Target, a DUF3140 domain-containing protein from Micromonosporaceae (possibly a single domain of it): MARTTTEVDVLWQEFHTMVNMTSAQLRDWLAANPTVRGQEAPGVAREEPEGDLESMGWRVVSILGKRKTDLTTDDKQLMELVIGILQDRLANRPQAGQPADDDWRREVMLLGHDPLRAS

Starting binder, a 124-residue nanobody: QVQLVESGGGLVQAGGSLTLSCVASGRINRYLTLGWFRQAPGKEREFVAAIRWRDGSTNYADSVKGRFTISRDDAKNTVYLQMNSLKPEETAVYYCAAGYVLRGDFRPSNFGYWGQGTQVTVSS

Here is the predicted structure of the unmutated complex.
């Protein structure tokens, strides 16, 4: 019996460790929580635009509905990016109760990670 | 947080060479892309070169291909930009940047971490 774990198997496992929402849960959340035009405060620097994360989130909804064997090269590249961003954000959570923590929570939710779900 | 500190800028004559360094501190995961941007007075910040931490793959702006080389030293968390055959129009502030970049989309908005910049001046 083969004992080799493929790169796709590892990527799939990492992705579903980081993305803890189902396709339906993420879809519903994204639809209910769209980016609001003019929400940014004037003069606040945005290191990563929220709109780019939102479009990535919709792509995550699509990926979550696929079988592992149906993943495209573009899907795999997005999965790697999502894993990287979530690892970074989870390691660098701002102090609870600060406005930055609200932004942090929204950023991880956009990519399918609900910090209130135990892992 | 990733923090980036550039060094190595200065004055160099046209045709000369210069090496920039960028030391990264904090948490660097393997999916991070580090790169260099530059901004001449009155111009937009433009992409120069990038290196992906995972596999060391590199990308260059067309204007610098064959003259500039980006490299890294994993042990020192440092990225280098070797600039050869420098031209006066390459006078700019050079910024080290880091971000999570999809399919070679090296727009500045895709880089979440930035250094303070280092001045490179290429004289005639």
């Amino acid at each position: 019996m083969a004992r080799t774990t493929t790169e796709v198997d590892v990527l799939w496992q990492e992705f579903h460790t980081m993305v803890n929402m189902t396709s339906a849960q993420l879809r519903d959340w994204l639809a209910a929580n769209p980016t609001v035009r003019g929400q940014e405060a004037p003069g606040v620097a945005r290191e990563e635009p929220e709109g780019d994360l939102e479009s990535m989130g919709w792509r995550v909804v699509s990926i979550l509905g696929k079988r592992k064997t149906d993943l495209t090269t573009d899907d795999k590249q997005l999965m790697e990016l999502v894993i990287g961003i979530l690892q970074d954000r989870l390691a660098n959570r701002p102090q609870a109760g600060q406005p930055a923590d609200d932004d942090w929570r929204r950023e991880v939710m956009l990519l399918g990670h609900d910090p209130l779900r135990a892992s | 947080q990733v923090q980036l500190v550039e060094s190595g800028g200065g004055l160099v004559q046209a045709g000369g060479s210069l090496t920039l360094s960028c030391v990264a501190s904090g948490r660097i995961n393997r999916y991070l892309t580090l790169g260099w941007f530059r901004q001449a007075p009155g111009k937009e910040r433009e992409f120069v070169a990038a290196i992906r931490w995972r596999d060391g793959s590199t990308n260059y702006a067309d204007s610098v291909k064959g003259r500039f080389t980006i490299s890294r030293d994993d042990a020192k968390n440092t990225v280098y930009l070797q600039m050869n055959s420098l031209k006066p129009e390459e006078t700019a502030v050079y910024y080290c940047a880091a971000g999570y970049v999809l399919r070679g989309d090296f727009r500045p908005s895709n880089f979440g971490y930035w250094g303070q910049g280092t001045q490179v001046t290429v004289s005639s």

Residues are numbered sequentially along each chain, not by an antibody scheme. All structures and outcomes described here were computed with a structural model, and none was verified by measurement.

The site was mostly helical, running from target D74 to R89, with L11 and E14 alongside and N92 in a loop beyond. Its middle was nonpolar, formed by L81, I83, G84 and I85. The acidic residues E14, D74, E80 and D88 lay around that patch, and R89 supplied a positive charge near one end.

In the starting complex, binder Y31 in CDR1 and Y100 in CDR3 both lay against target G84 and its neighbours, while binder L102 rested on target Q77 and L81. Binder R30, R54 and R103 formed salt bridges with target E14, E80 and D74, respectively. Binder Q1, R27, N29 and Y113 added hydrogen bonds. Each mutant was made from the running best, initially this starting design.

## Mutant 1: Y31A

The binder was altered by Y31A, and its predicted grip on the target was greatly loosened. In CDR1, the tyrosine had hydrogen-bonded to target E14 and laid its ring against E80, I83 and G84. Alanine could neither reach the glutamate nor cover that surface. The mutant could not be placed on the target with confidence, which suggested that the tyrosine helped anchor the complex.

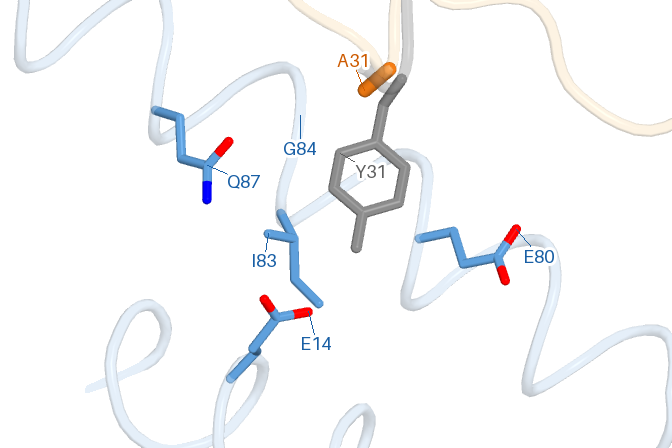
Y31A laid onto the earlier design's pose, with the old side chain in gray, the new one in orange and target E14, E80, I83, G84 and Q87 in blue. The close-ups each come from a single predicted structure, whose polar contacts are dashed; the description keeps to bonds found in a majority of the models.

## Mutant 2: V101H

The V101H mutant seemed, in the model, to bind much less strongly than the running best. This CDR3 valine had only grazed target L81, yet histidine left the binding mode uncertain. So slight a contact did not explain so large a loss. A bulkier, more polar side chain may have disturbed the loop between binder Y100 and L102, both of which lay on the target.

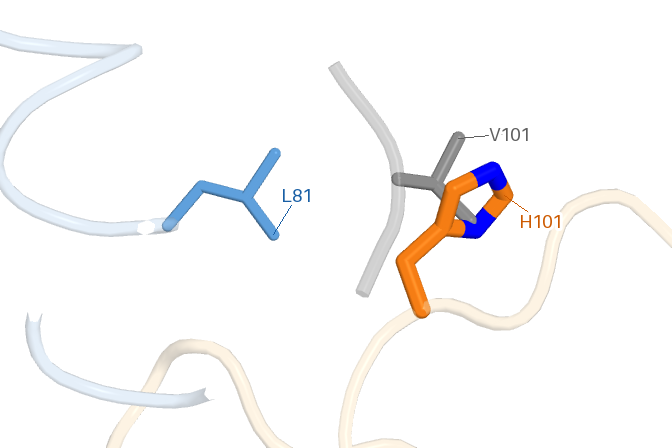
V101H, shown with target L81.

## Mutant 3: Y31D

Y31D was evaluated next, and the result was predicted to be a far looser binder than the running best. No reliable pose emerged. Aspartate removed the ring that had covered target I83 and G84, and in the original pose it would have put a negative charge near target E14 and E80. Lost packing and charge repulsion were both plausible causes.

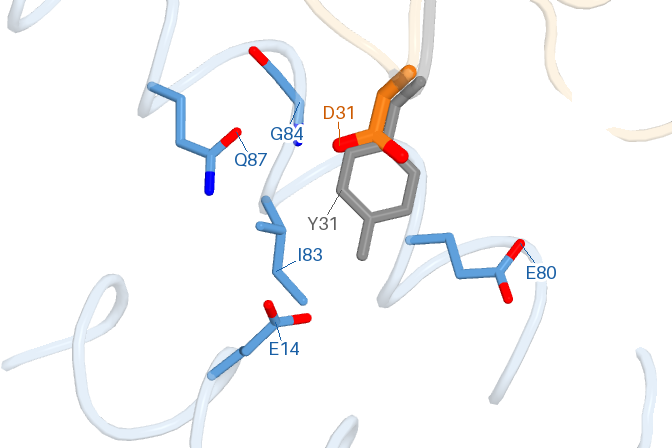
Y31D laid onto the earlier design's pose, with target E14, E80, I83, G84 and Q87.

## Mutant 4: R54Q+F111R+G112D

Swapping in R54Q+F111R+G112D left the nanobody a weaker predicted binder. In CDR2, neutral Q54 gave up the salt bridge to target E80. In CDR3, F111 had brushed target E47, whereas R111 paired with target E107. Position 112 moved from the fringe of target E47 and E48 to a faint contact with R89.

The pose also shifted, and binder L102 came away from target Q77. The new salt bridge apparently did not make up for these changes, although no single mutation could be blamed.

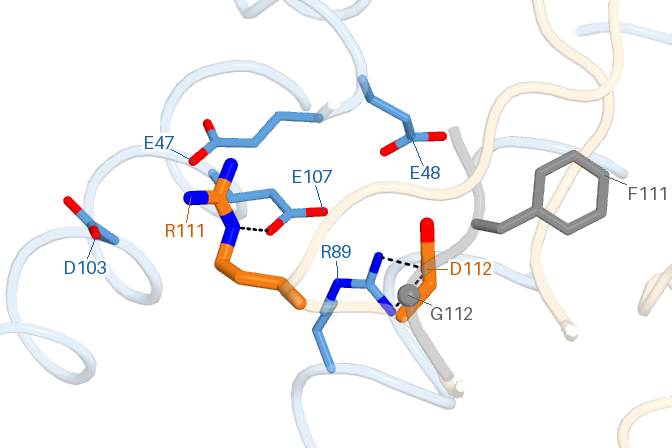
F111R+G112D, with the old binder laid onto the new pose beside target E47, E48, R89, D103 and E107.

## Mutant 5: N29S

The N29S mutation loosened the binder's computed grip on the target. In CDR1, the asparagine had hydrogen-bonded to the backbone of target G84, and with serine the model settled on no dependable pose. Serine can also form hydrogen bonds, but it is shorter and lacks the amide, so reach and geometry probably mattered more than polarity alone.

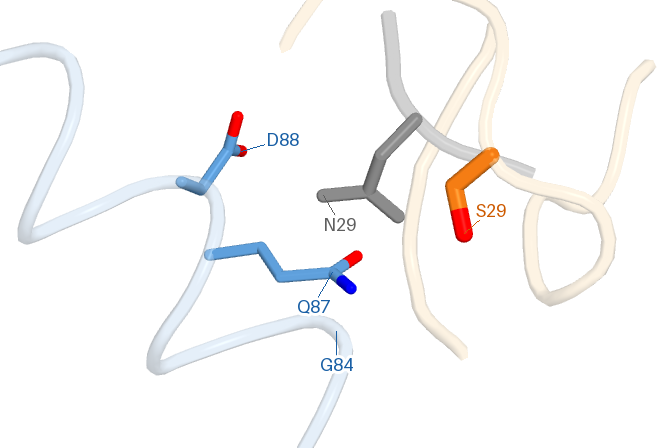
N29S, shown with target G84, Q87 and D88.

## Mutant 6: Y31R

By prediction, the Y31R mutant bound less strongly than the running best. Its placement was uncertain, so no new contacts could be assigned in exchange for those of the tyrosine. The loss was smaller than with alanine or aspartate, perhaps because a long, positive side chain was a closer match to the surface around target E14 and E80.

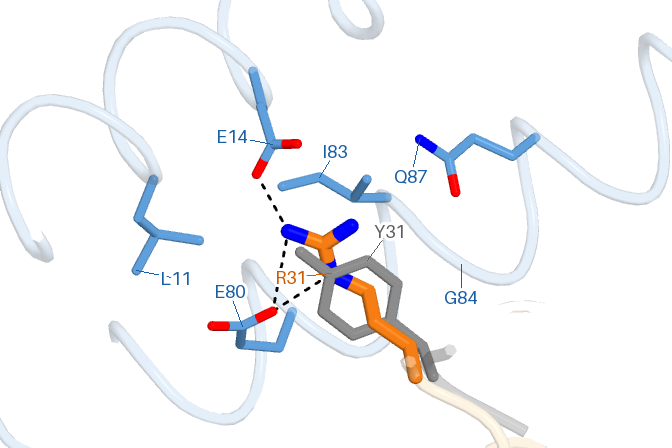
Y31R, shown with target L11, E14, E80, I83, G84 and Q87.

## Mutant 7: Y31V+R103K+G112S

When Y31V+R103K+G112S was evaluated, the modelled binding was far looser than that of the running best. Valine removed the CDR1 ring and the hydroxyl that had bonded to target E14. In CDR3, lysine kept the charge that had paired with target D74, and serine added a small side chain near target E47 and E48. No trustworthy pose resulted. The earlier losses at position 31 made Y31V the likeliest cause, but it was not tested alone.

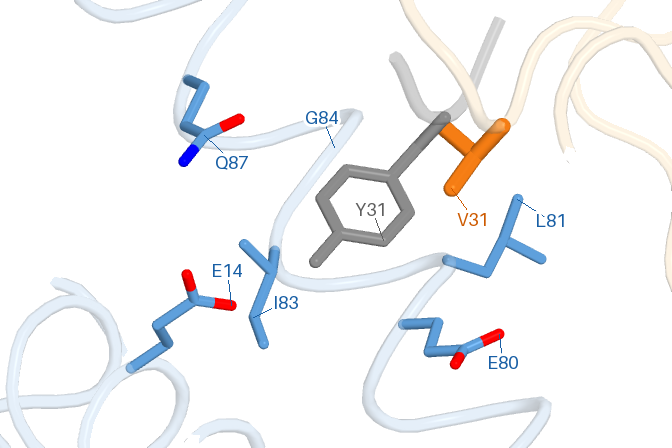
Y31V, shown with target E14, E80, L81, I83, G84 and Q87.

## Mutant 8: S109M

Swapping in S109M left the predicted binding about as good as before. The CDR3 serine had skimmed target E47, E48 and P49, and methionine made an equally marginal contact with D52. Outside the main helical site, the larger nonpolar side chain seemed to find nothing to bury itself against. The starting design remained the running best.

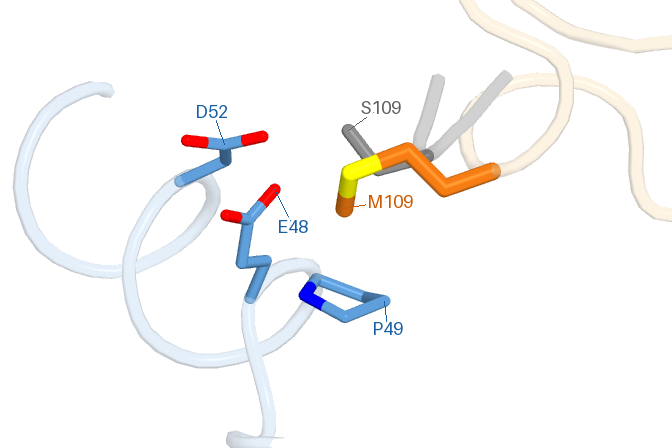
S109M, shown with target E48, P49 and D52.

## Mutant 9: G112E

The binder was altered by G112E, which tightened its predicted grip. This CDR3 glycine had made only glancing contact with target E47 and E48, whereas glutamate formed a salt bridge with target R89. The shorter aspartate in mutant 4 had scarcely reached that arginine, so the extra methylene may have mattered, though other mutations and a shifted pose clouded the comparison. G112E was carried forward as the running best.

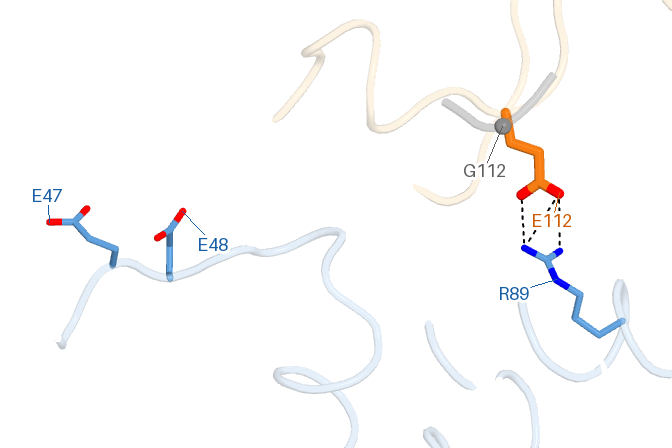
G112E, shown with target E47, E48 and R89.

## Mutant 10: Y100T

The Y100T mutant appeared, in the model, to bind far less strongly than the running best. The CDR3 tyrosine had spread across target L81, G84, I85 and D88 and hydrogen-bonded to D88. Because glycine has no side chain, G84 offered a shallow spot on the helix where a flat ring could lie. Short, branched threonine presumably could not span it, and the complex lost its well-defined pose.

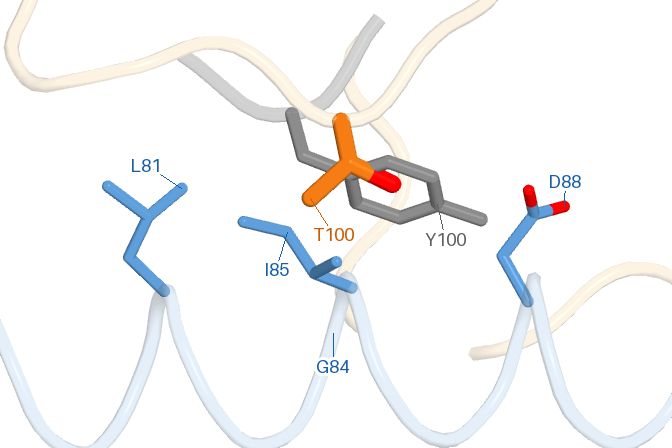
Y100T, shown with target L81, G84, I85 and D88.

## Mutant 11: Y100H

Evaluation of Y100H gave a looser predicted binder than the running best. Histidine still lay against target G84, I85 and D88 and formed a hydrogen bond to the G84 backbone, but the contact with L81 and the hydrogen bond to D88 were gone. The loss was milder than with threonine, consistent with a smaller ring preserving part of the packing.

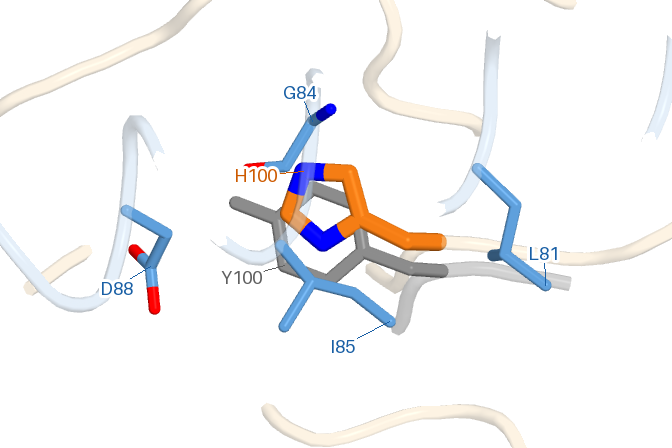
Y100H, shown with target L81, G84, I85 and D88.

## Mutant 12: Y31R with E112 present

Swapping in Y31R, this time alongside E112, left a binder predicted to be weaker than the running best. Arginine formed salt bridges with target E14 and E80, hydrogen-bonded to the E80 backbone and lay along E80 and I83, but no longer covered G84. Elsewhere, binder N29 gained a hydrogen bond to target Q87, while binder R52 lost the salt bridge it had made with E80 in the running best.

R31 may have competed with R52 for the same carboxylate. Either way, well-matched charges did not appear to replace the tyrosine's fit.

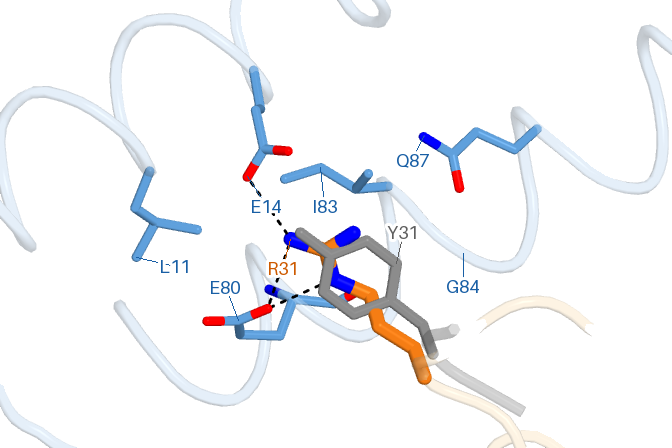
Y31R, shown with target L11, E14, E80, I83, G84 and Q87.

## Mutant 13: Y31H+R107L+Y113F

The binder was changed by Y31H+R107L+Y113F, and its modelled hold slackened sharply. H31 stayed against target E80 and G84 and bonded to the E80 backbone, but lost E14 and I83. In CDR3, L107 gave up a salt bridge to target E50, and F113, lacking a hydroxyl, lost the hydrogen bond to target D88. Binder Y100 also lost its bond to D88, although N29 gained one to target Q87. With packing and polar contacts disappearing together, the cost could not be divided among the mutations.

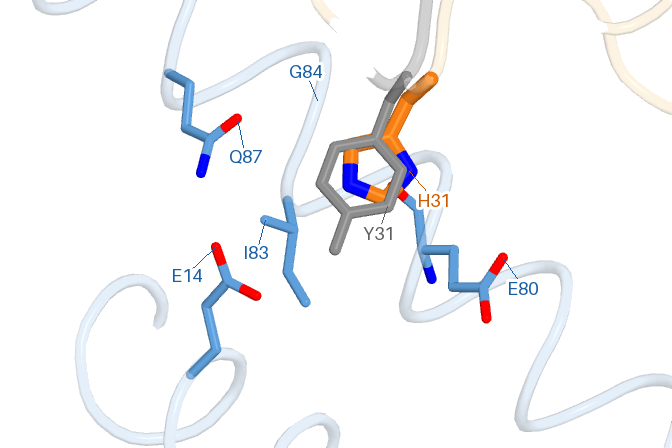
Y31H, shown with target E14, E80, I83, G84 and Q87.

## Mutant 14: P108L+N110R+E112K

The P108L+N110R+E112K mutant was predicted to bind about as strongly as the running best. Among these CDR3 positions, 108 made no lasting contact before or after, while R110 gained a salt bridge to target D52. K112 paired with target D88 and lay against R89, now a like charge. Binder Y113 gained packing against D88, and Y100 lost its hydrogen bond to it.

The new pairings may have offset the loss of the bridge to R89, so the result did not show that reversing the charge alone was harmless. These mutations were not kept.

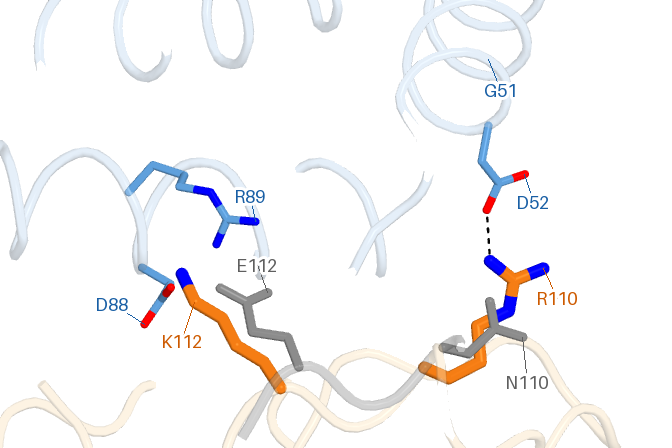
N110R+E112K, shown with target G51, D52, D88 and R89.

## Mutant 15: Y100W

Y100W was evaluated, and the result was a tighter computed binder than the running best. Tryptophan covered the same target residues, L81, G84, I85 and D88, without the hydrogen bond to D88. Together with the threonine and histidine results, this suggested that broad aromatic surface mattered more here than the hydroxyl.

Other contacts adjusted and may have contributed. Binder N29 switched its hydrogen bond from the target G84 backbone to Q87, R103 settled against target D74 and regained its salt bridge, and R52 lost its bridge to target E80. Y100W joined G112E in the running best.

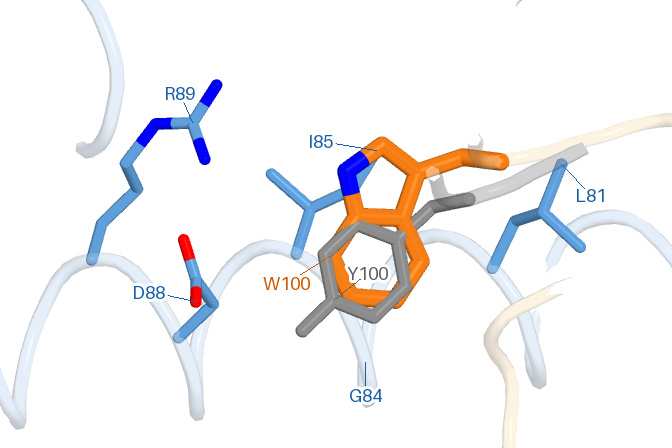
Y100W, shown with target L81, G84, I85, D88 and R89.

## Mutant 16: R54K+R103K+Y113V

Swapping in R54K+R103K+Y113V made the nanobody a stronger predicted binder. K54 and K103 kept the salt bridges to target E80 and D74, respectively, though without the arginines' packing. V113 gave up the hydrogen bond to target D88 and made no persistent contact, while binder R52 recovered its bridge to E80.

That recovery may have helped, but the contacts did not fully explain the gain, and no mutation was isolated. All three were carried forward.

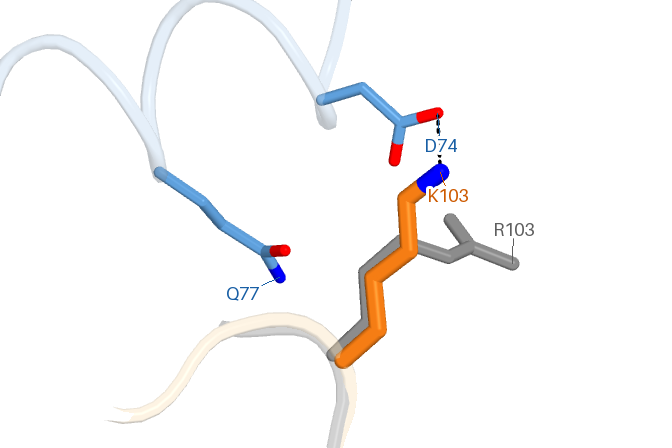
R103K, shown with target D74 and Q77.

## Mutant 17: N29A

The binder was altered by N29A, and its predicted grip became much looser. Alanine removed the amide that had hydrogen-bonded to target Q87, and the binder could no longer be positioned reliably. Since serine had also cost predicted binding when the partner was G84, the asparagine seemed to matter in both arrangements, possibly by shaping CDR1 as well as by touching the target.

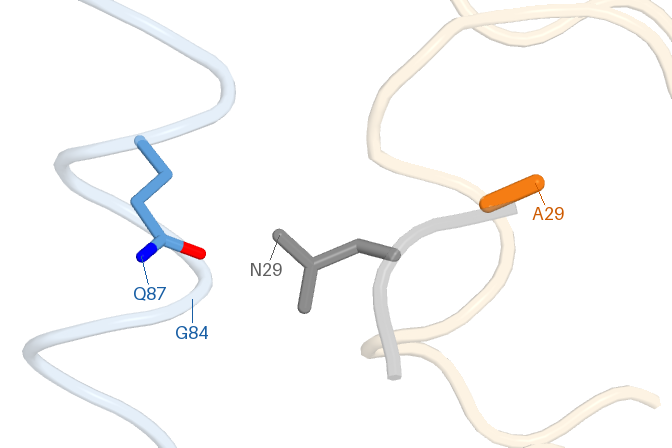
N29A laid onto the earlier design's pose, with target G84 and Q87.

## Mutant 18: N110H

In the model, the N110H mutant seemed to bind about as strongly as the running best. The CDR3 asparagine had no stable partner on the target, and histidine only brushed D52. Binder L102 lost its contact with target L78 at no evident net cost. Position 110 appeared peripheral, and the mutation was not kept.

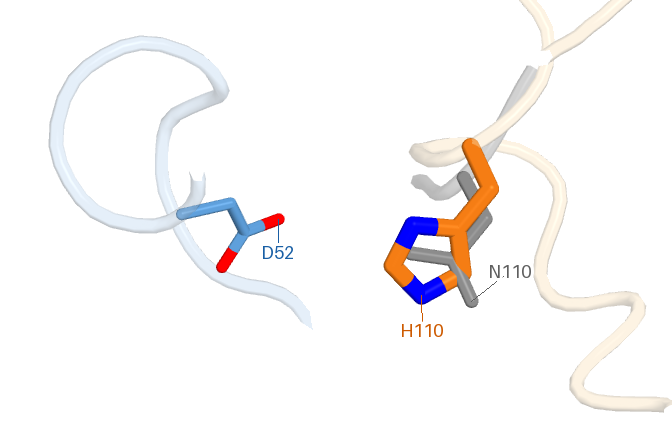
N110H, shown with target D52.

## The overall best design

The best design was mutant 16, which carried R54K+Y100W+R103K+G112E+Y113V and was predicted to bind far more strongly than the starting nanobody, with a confidently modelled interface.

Its sequence: QVQLVESGGGLVQAGGSLTLSCVASGRINRYLTLGWFRQAPGKEREFVAAIRWKDGSTNYADSVKGRFTISRDDAKNTVYLQMNSLKPEETAVYYCAAGWVLKGDFRPSNFEVWGQGTQVTVSS

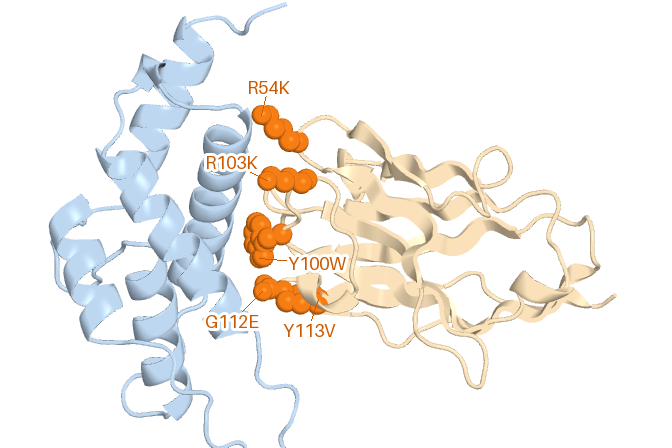
The whole final complex, with the target in pale blue, the binder in pale orange and the side chains that differ from the start as orange spheres.

## What the predictions favored

The predictions favored large aromatic side chains on the helix around target G84. At binder position 100, tryptophan did best over target L81, G84, I85 and D88, ahead of tyrosine, histidine and threonine in that order. At position 31, only tyrosine was seen to combine a bond to target E14 with coverage of both I83 and G84. Beside these rings, the best design kept N29 bonded to target Q87, V101 within CDR3, and the untested L102 against target Q77, L78 and L81.

Around that core, the predictions favored complementary charges: binder R52 and K54 facing target E80, K103 facing D74, and E112 reaching R89. Only the last was supported by a single mutation. Hydrogen bonds from binder positions 100 and 113 to target D88 appeared dispensable, and positions 108 to 110 tolerated the changes tried without a clear gain.

The changes to avoid, by these predictions, were replacing Y31, shrinking the side chain at 100, shortening N29 and putting histidine at 101. Even on this acidic site, added salt bridges did not make up for losing a well-fitted aromatic ring.